Client: The target is an HTH LytTR-type domain-containing protein from Burkholderiales.

Target sequence: MNITERGRLLRVPLAEVLYFKAELKYLTLRTATQSHVMDGSLSELEQRLGDRFLRVHRNALVAKAAVRELERHVPTDGPADADGDNGGELGWAVRIAHVNEWLAVSRRQVAAVREALAGQR

Starting binder: QNLSSSRRRFMFIMDPVALREELEKLGLSIDNDTLFIFIPNEEEEGLSEEEMRAIMLEKIAEYLRRQQ

Predicted complex (target, then binder):
Amino acid sequence: MNITERGRLLRVPLAEVLYFKAELKYLTLRTATQSHVMDGSLSELEQRLGDRFLRVHRNALVAKAAVRELERHVPTDGPADADGDNGGELGWAVRIAHVNEWLAVSRRQVAAVREALAGQR
Amino acid sequence: QNLSSSRRRFMFIMDPVALREELEKLGLSIDNDTLFIFIPNEEEEGLSEEEMRAIMLEKIAEYLRRQQ
């Protein structure tokens, strides 16, 4: 599948899309088996894709069907080396299905992530 | 500034509701499970949104006719 070629129609089964993440100048579209790098706007995607996706952070738009856990931790390993009491300011993160990745969640979006988790059971 | 990022045209997507409506006018139906994203080539990057929308619709229609 040559989804990085220009002038192409990218066809992605909705169930395969886990998230879009913005880093500097580009977006990554993540599925369980692939990452697709492209230019684009999370705001445009959020508007176009509607309720099926949740903007968990200014840099991440996550499929509601892909959220699995919501925890308070640093996005990196080992808060034990930091202080042992750093849970309050480390921020929230959501675990993404299939790929066992954690994405940062802004405080404003924690409730929405909990609702998405509750809807999945 | 996010406005500068939103002006890039490497990826184009239609509202799924609008896309379904336009395809139905052509006698085509889409599965609710599929997301279509158009990645323009260098020549296509200079086109208007209206022109890109038309190209994307034609490509999707072609795909659907081959699948049905």

Consultant: All the structures and binding effects here are computed predictions, with no experiment behind them.

Client: What does M14K/E45A do to the binder? M14 grazes target R48, and E45 has no lasting contact.

Consultant: Predicted binding is about the same, so the starting design remains the parent. Neither new side chain holds on to the target, and these loop positions probably had little to lose.

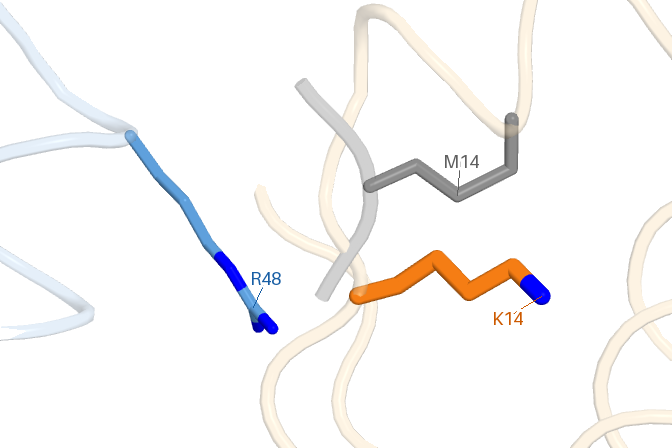
M14K near target R48, with the old side chain in gray, the new one in orange and target residues in blue. The close-ups each come from a single predicted structure, whose polar contacts are dashed; the text goes by what most predictions agree on, which may be fewer bonds.

Client: And F10W/F36L/Y63L? F10 brushes target D39, F36 lies against target L9 and R11, and Y63 packs and hydrogen-bonds with that R11.

Consultant: Predicted binding is weaker. W10 reaches target Y26, M38 and D39, but L36 and L63 only pack on target R11. Losing the L9 contact and the hydrogen bond may outweigh the gain, though the swaps can't be separated.

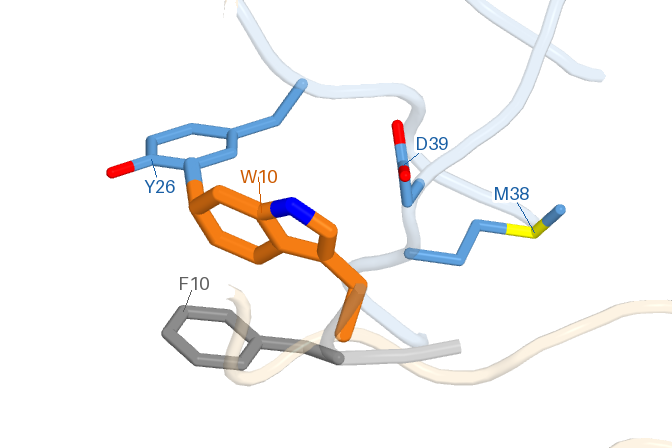
F10W with target Y26, M38 and D39, the old binder overlaid on the new pose.

Client: What about R8I/P40I/E44Q? R8 skims target K25 and D39, while P40 and E44 skim target G7.

Consultant: Predicted binding is far weaker, and the binder has no reliable placement. Such faint contacts don't explain that; altered loop shapes are one possibility.

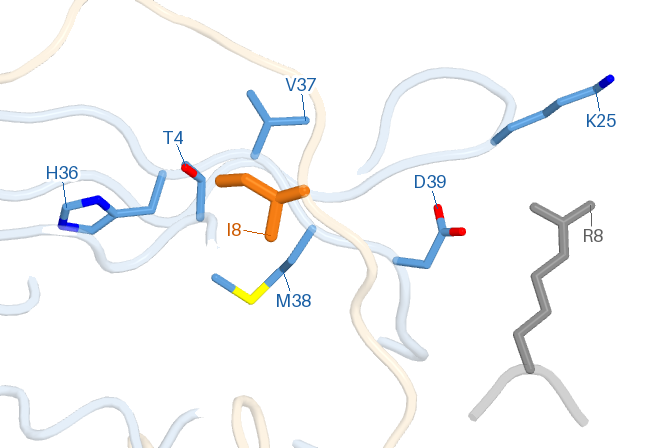
R8I overlaid on the parent's pose, near target K25, M38 and D39.

Client: How does I37F/R53W fare? I37 pairs its backbone with target L10 and packs against it; R53 makes no regular contact.

Consultant: It comes out much weaker in predicted binding, with no convincing pose. I37 is in the middle of the binder strand that pairs with the target, where a ring may be too bulky. R53W could also contribute.

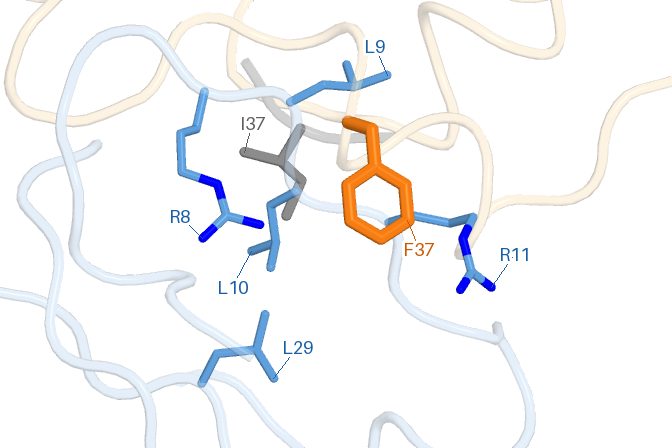
I37F overlaid on the parent's pose, near target L10 and L29.

Client: Take R8K/I39V. R8 lightly touches target K25 and D39. I39 makes backbone hydrogen bonds with target G7 and R8 and rests on target L10.

Consultant: Predicted binding hardly moves, and the parent stays. K8 grazes target K25 and Y26. V39 drops the G7 bond but keeps the other two contacts, and binder L35 gains packing on target V12. Valine, branched like isoleucine, seems an adequate strand residue here.

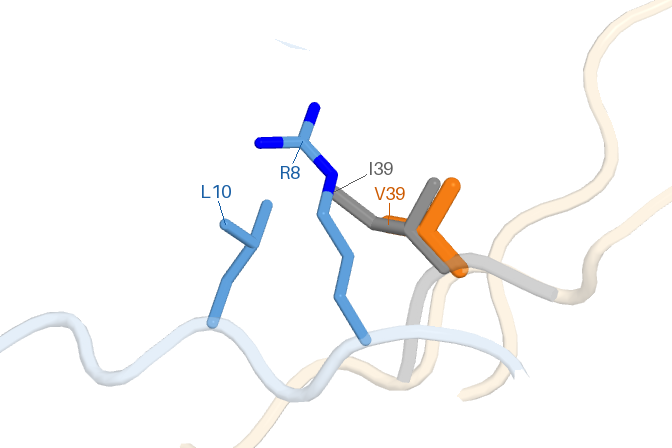
I39V with target R8 and L10, the old binder overlaid on the new pose.

Client: What happens with F36Y/K59L? F36 sits on target L9 and R11, and K59, in the second helix, on target L9.

Consultant: Predicted binding is stronger, and this becomes the parent. Y36 keeps both contacts, while L59 lies against target R6. Binder D15 now meets target R48, E44 meets target R6, and N41 hydrogen-bonds to the backbone of target E5. Removing a positive charge beside the target's arginines may help, but neither swap is tested alone.

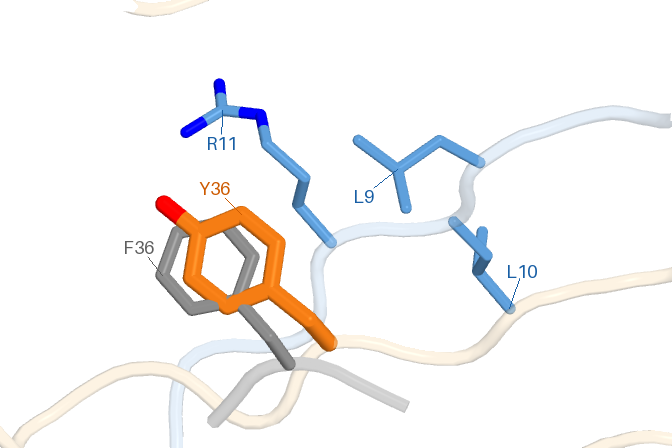
F36Y with target L9, L10 and R11.

Client: How about L35Q/E43N? L35 pairs its backbone with target V12 and nestles against target V12, L14 and F20. E43 has no settled partner.

Consultant: The design is far weaker in predicted binding and finds no dependable pose. The likelier cause is glutamine, whose polar amide is poorly suited to that hydrophobic patch.

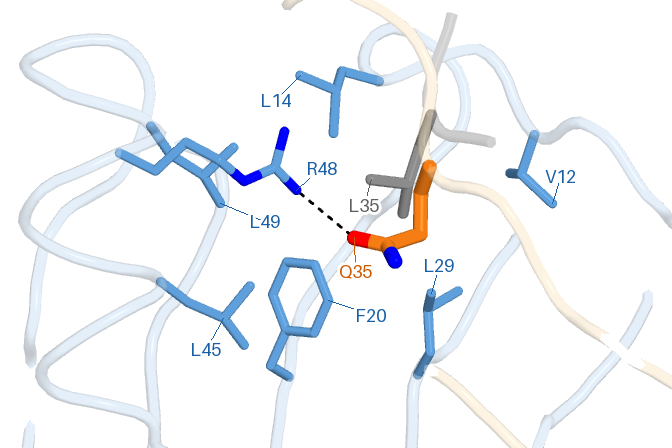
L35Q among target V12, L14 and F20.

Client: And I13L/I37Y/E62F? I13 touches target M38, I37 pairs and packs with target L10, and E62 forms a salt bridge with target R6.

Consultant: Again predicted binding is much weaker, and the placement is uncertain. A second ring at 37 fits the idea of crowding, although F62 also cannot form the salt bridge.

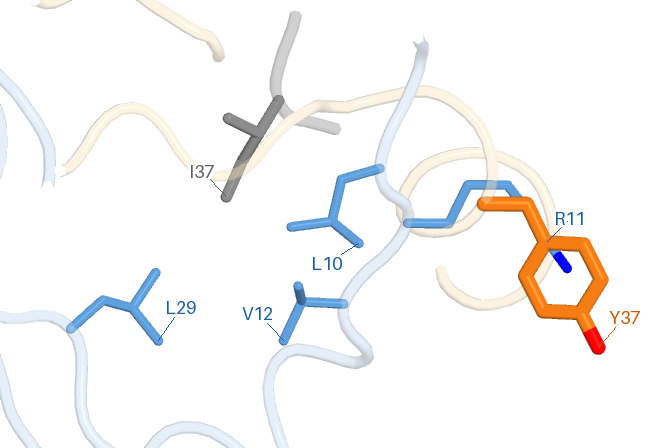
I37Y overlaid on the parent's pose, near target L10, V12 and L29.

Client: What of P16K/E58K? P16, in the first helix, leans on target L49; E58 has no steady partner.

Consultant: There is no real change in predicted binding, so the parent stands. Neither lysine engages the target, which suggests the proline's contact is dispensable here.

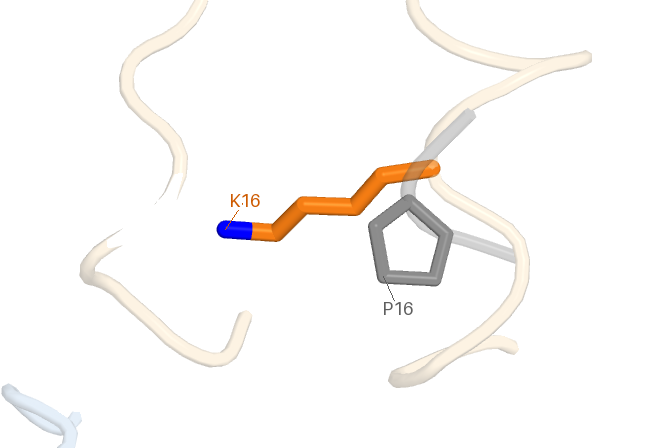
P16K, the old binder overlaid on the new pose, with no target residue close enough to draw.

Client: What does F10G/M14K/N32E do? F10 lies against target D39, M14 has no lasting contact, and N32 makes a backbone hydrogen bond to target R52.

Consultant: This gives stronger predicted binding and becomes the parent. G10 forms backbone hydrogen bonds with target V37 and D39, K14 stays free, and E32 grazes target L14. The loop's contacts shift: binder R9 gains target Y26 and D39 and F12 gains target F20, while M11 and I13 leave target M38 and D15 leaves target R48. Glycine plausibly lets the backbone come close enough to pair, though the gain belongs to the three swaps together.

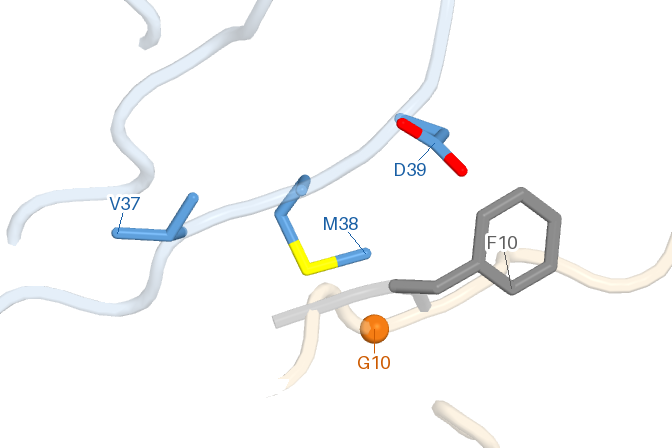
F10G beside target V37, M38 and D39.

Client: And T34I/Y63Q? Both old residues pack on target R11, and Y63 also hydrogen-bonds to it.

Consultant: Predicted binding holds level, and the swaps aren't kept. Both still touch target R11, and I34 adds target P13. The hydrogen bond is gone, so it seems either minor or offset by the extra packing.

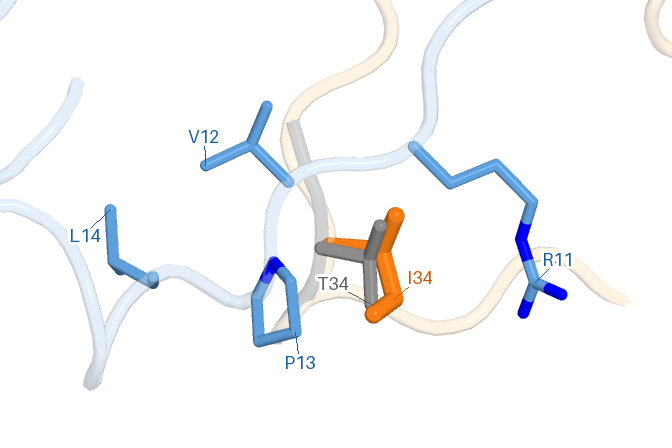
T34I with target R11, V12, P13 and L14.

Client: How does E21R/N41S turn out? E21 has no regular target contact, and N41 hydrogen-bonds to the backbone of target E5.

Consultant: Predicted binding is stronger, making this the parent. R21 stays off the target. S41 keeps the bond and also packs on target E5, and binder E43 gains a hydrogen bond to the backbone of target T4. The shorter serine may let the two loops settle closer, though an indirect effect of R21 remains possible.

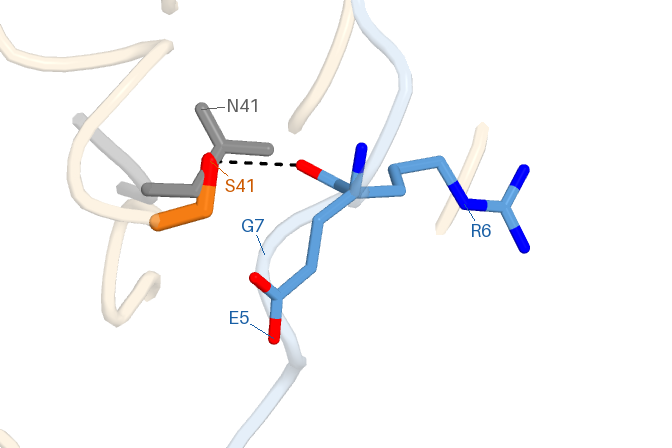
N41S with target E5, R6 and G7.

Client: What about P16K/I39L? P16 now rests on target R48. I39 pairs with the backbone of target R8 and packs on target R8 and L10.

Consultant: Here predicted binding is weaker. K16 only brushes target R48, L39 keeps the same partners, and binder Y63 loses its hydrogen bond to target R11. The contacts don't settle the cause. Leucine may suit the strand less well, or lysine may be unwelcome beside an arginine.

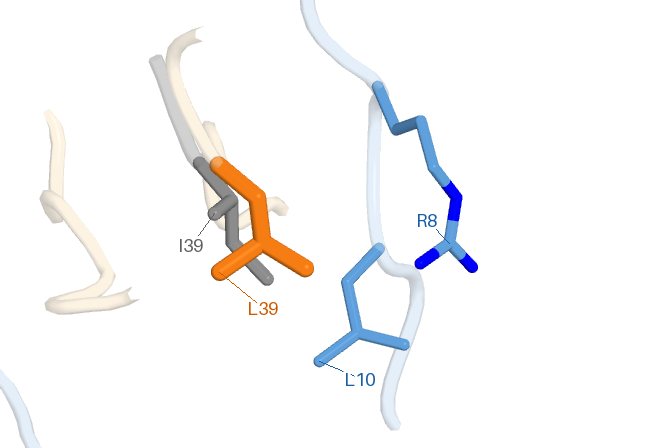
I39L with target R8 and L10.

Client: And F12T/A54R? F12 sits among target F20, L29, M38 and L45, while A54 has no steady contact.

Consultant: Predicted binding is essentially unchanged, so the parent is kept. T12 retains only target M38 from that group but hydrogen-bonds to target D39, and R54 stays free. Binder K14 takes over the salt bridge to target D39 from R9, while I37 loses target M38 and L59 loses target R8. New polar contacts seem to compensate for lost packing.

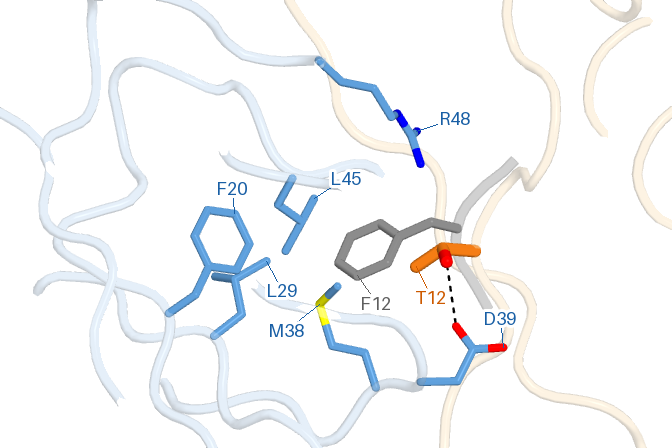
F12T with target F20, L29, M38, D39 and L45.

Client: What happens with V17E/G46K? Neither old residue has a lasting target contact.

Consultant: Predicted binding is much as before, and the parent stays. The new residues don't engage the target either, which is probably why their charges are tolerated.

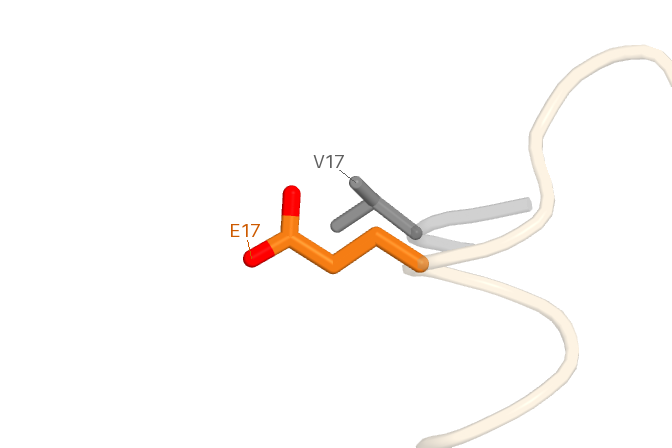
V17E, with no target residue close enough to draw.

Client: How about L35Y/I37S? Their backbones pair with target V12 and L10 respectively. L35 packs on target L14 and F20, and I37 on target L10 and M38.

Consultant: Predicted binding is far weaker, with no trustworthy pose. Tyrosine may overfill one hydrophobic site while serine leaves the other bare. Taken with the earlier swaps, this suggests both positions need a medium-sized aliphatic side chain.

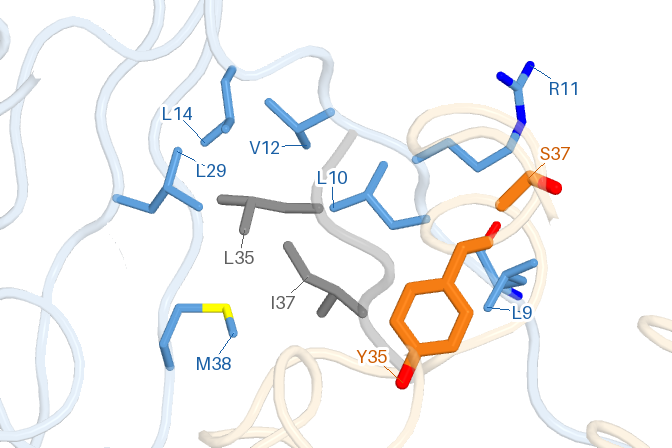
I37S and L35Y overlaid on the parent's pose, near target L10, V12, L14 and M38.

Client: And G10S/I39A/Y63F? G10 pairs with the backbone of target V37 and D39. I39 pairs with target R8 and packs on it and target L10. Y63 packs and hydrogen-bonds with target R11.

Consultant: The result is much weaker predicted binding. S10 loses hold of the target, binder R9 leaves target V37, and F12 leaves target F20 and L29. A39 keeps only its backbone bond, and F63 only its packing. Even a small side chain at 10 may disrupt the loop's pairing, on top of the packing lost at 39.

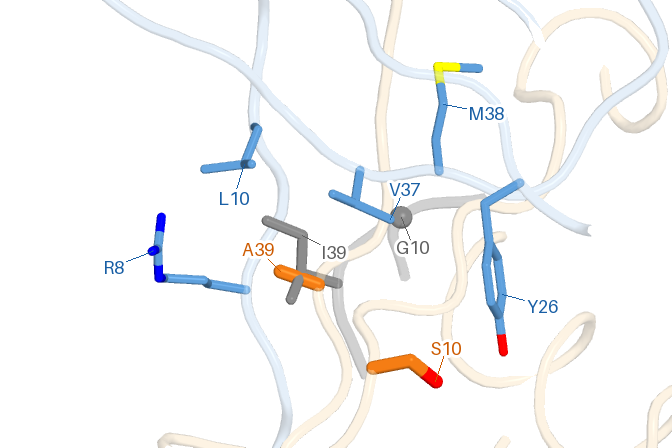
I39A and G10S with target R8, L10, Y26, V37 and M38.

Client: What does R7A/I39G do? R7 skims target V37, and I39 has those same contacts with target R8 and L10.

Consultant: Predicted binding is weaker. A7 loses touch, G39 keeps only the backbone bond, and binder R9 lets go of target K25 and V37. Backbone pairing alone seems insufficient at 39. The drop is smaller than with alanine there, hinting that G10S or Y63F added to that design's loss.

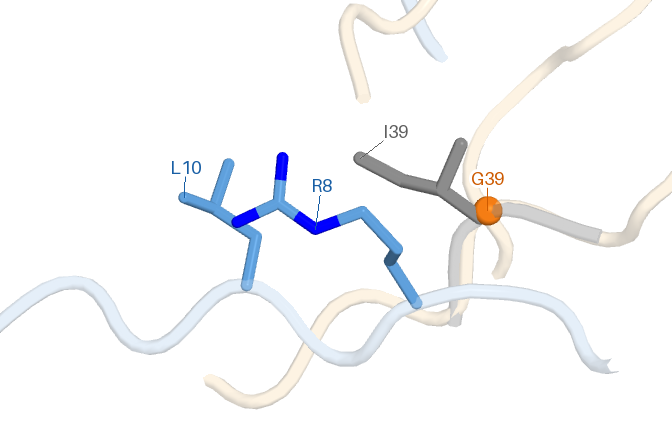
I39G with target R8 and L10.

Client: Which design is best overall, and what does this target want?

Consultant: The best carries F36Y/K59L, F10G/M14K/N32E and E21R/N41S. Its predicted binding is far stronger than the starting design's, and its interface is modelled with confidence.

Final binder: QNLSSSRRRGMFIKDPVALRRELEKLGLSIDEDTLYIFIPSEEEEGLSEEEMRAIMLELIAEYLRRQQ

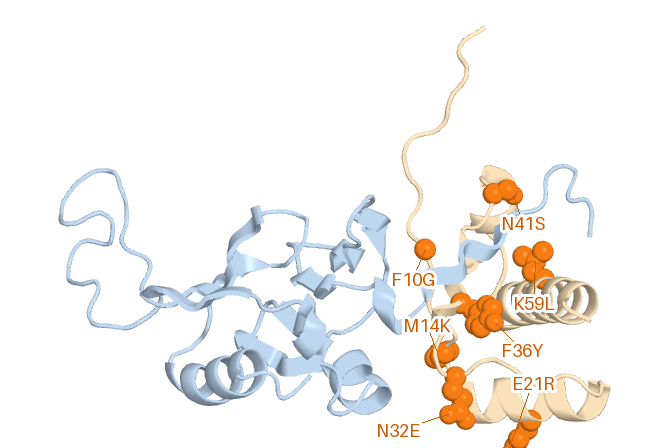
The whole final complex, with the target in pale blue, the binder in pale orange and the side chains changed from the start as orange spheres.

The predictions favor a binder strand whose positions 35, 37 and 39 pair with the backbone of target V12, L10 and R8. They favor leucine at 35 against target L14 and F20, isoleucine at 37 against target L10 and M38, and isoleucine or valine at 39. An aromatic residue at 36 covers target L9 and R11.

Glycine at binder 10 appears to allow a second backbone pairing, with target V37 and D39. Beside it, binder R9 forms a salt bridge with target D39 and F12 fills a hydrophobic patch, though threonine there seems to compensate through hydrogen bonds. Binder S41 and E43 offer hydrogen bonds to target E5 and T4, while L59 and E62 meet target R6 with packing and opposite charge.

The predictions argue against rings or polar side chains at binder 35 and 37, leucine or very small residues at 39, and probably any side chain at 10. Each of those was tried alongside other swaps, so these preferences remain inferences.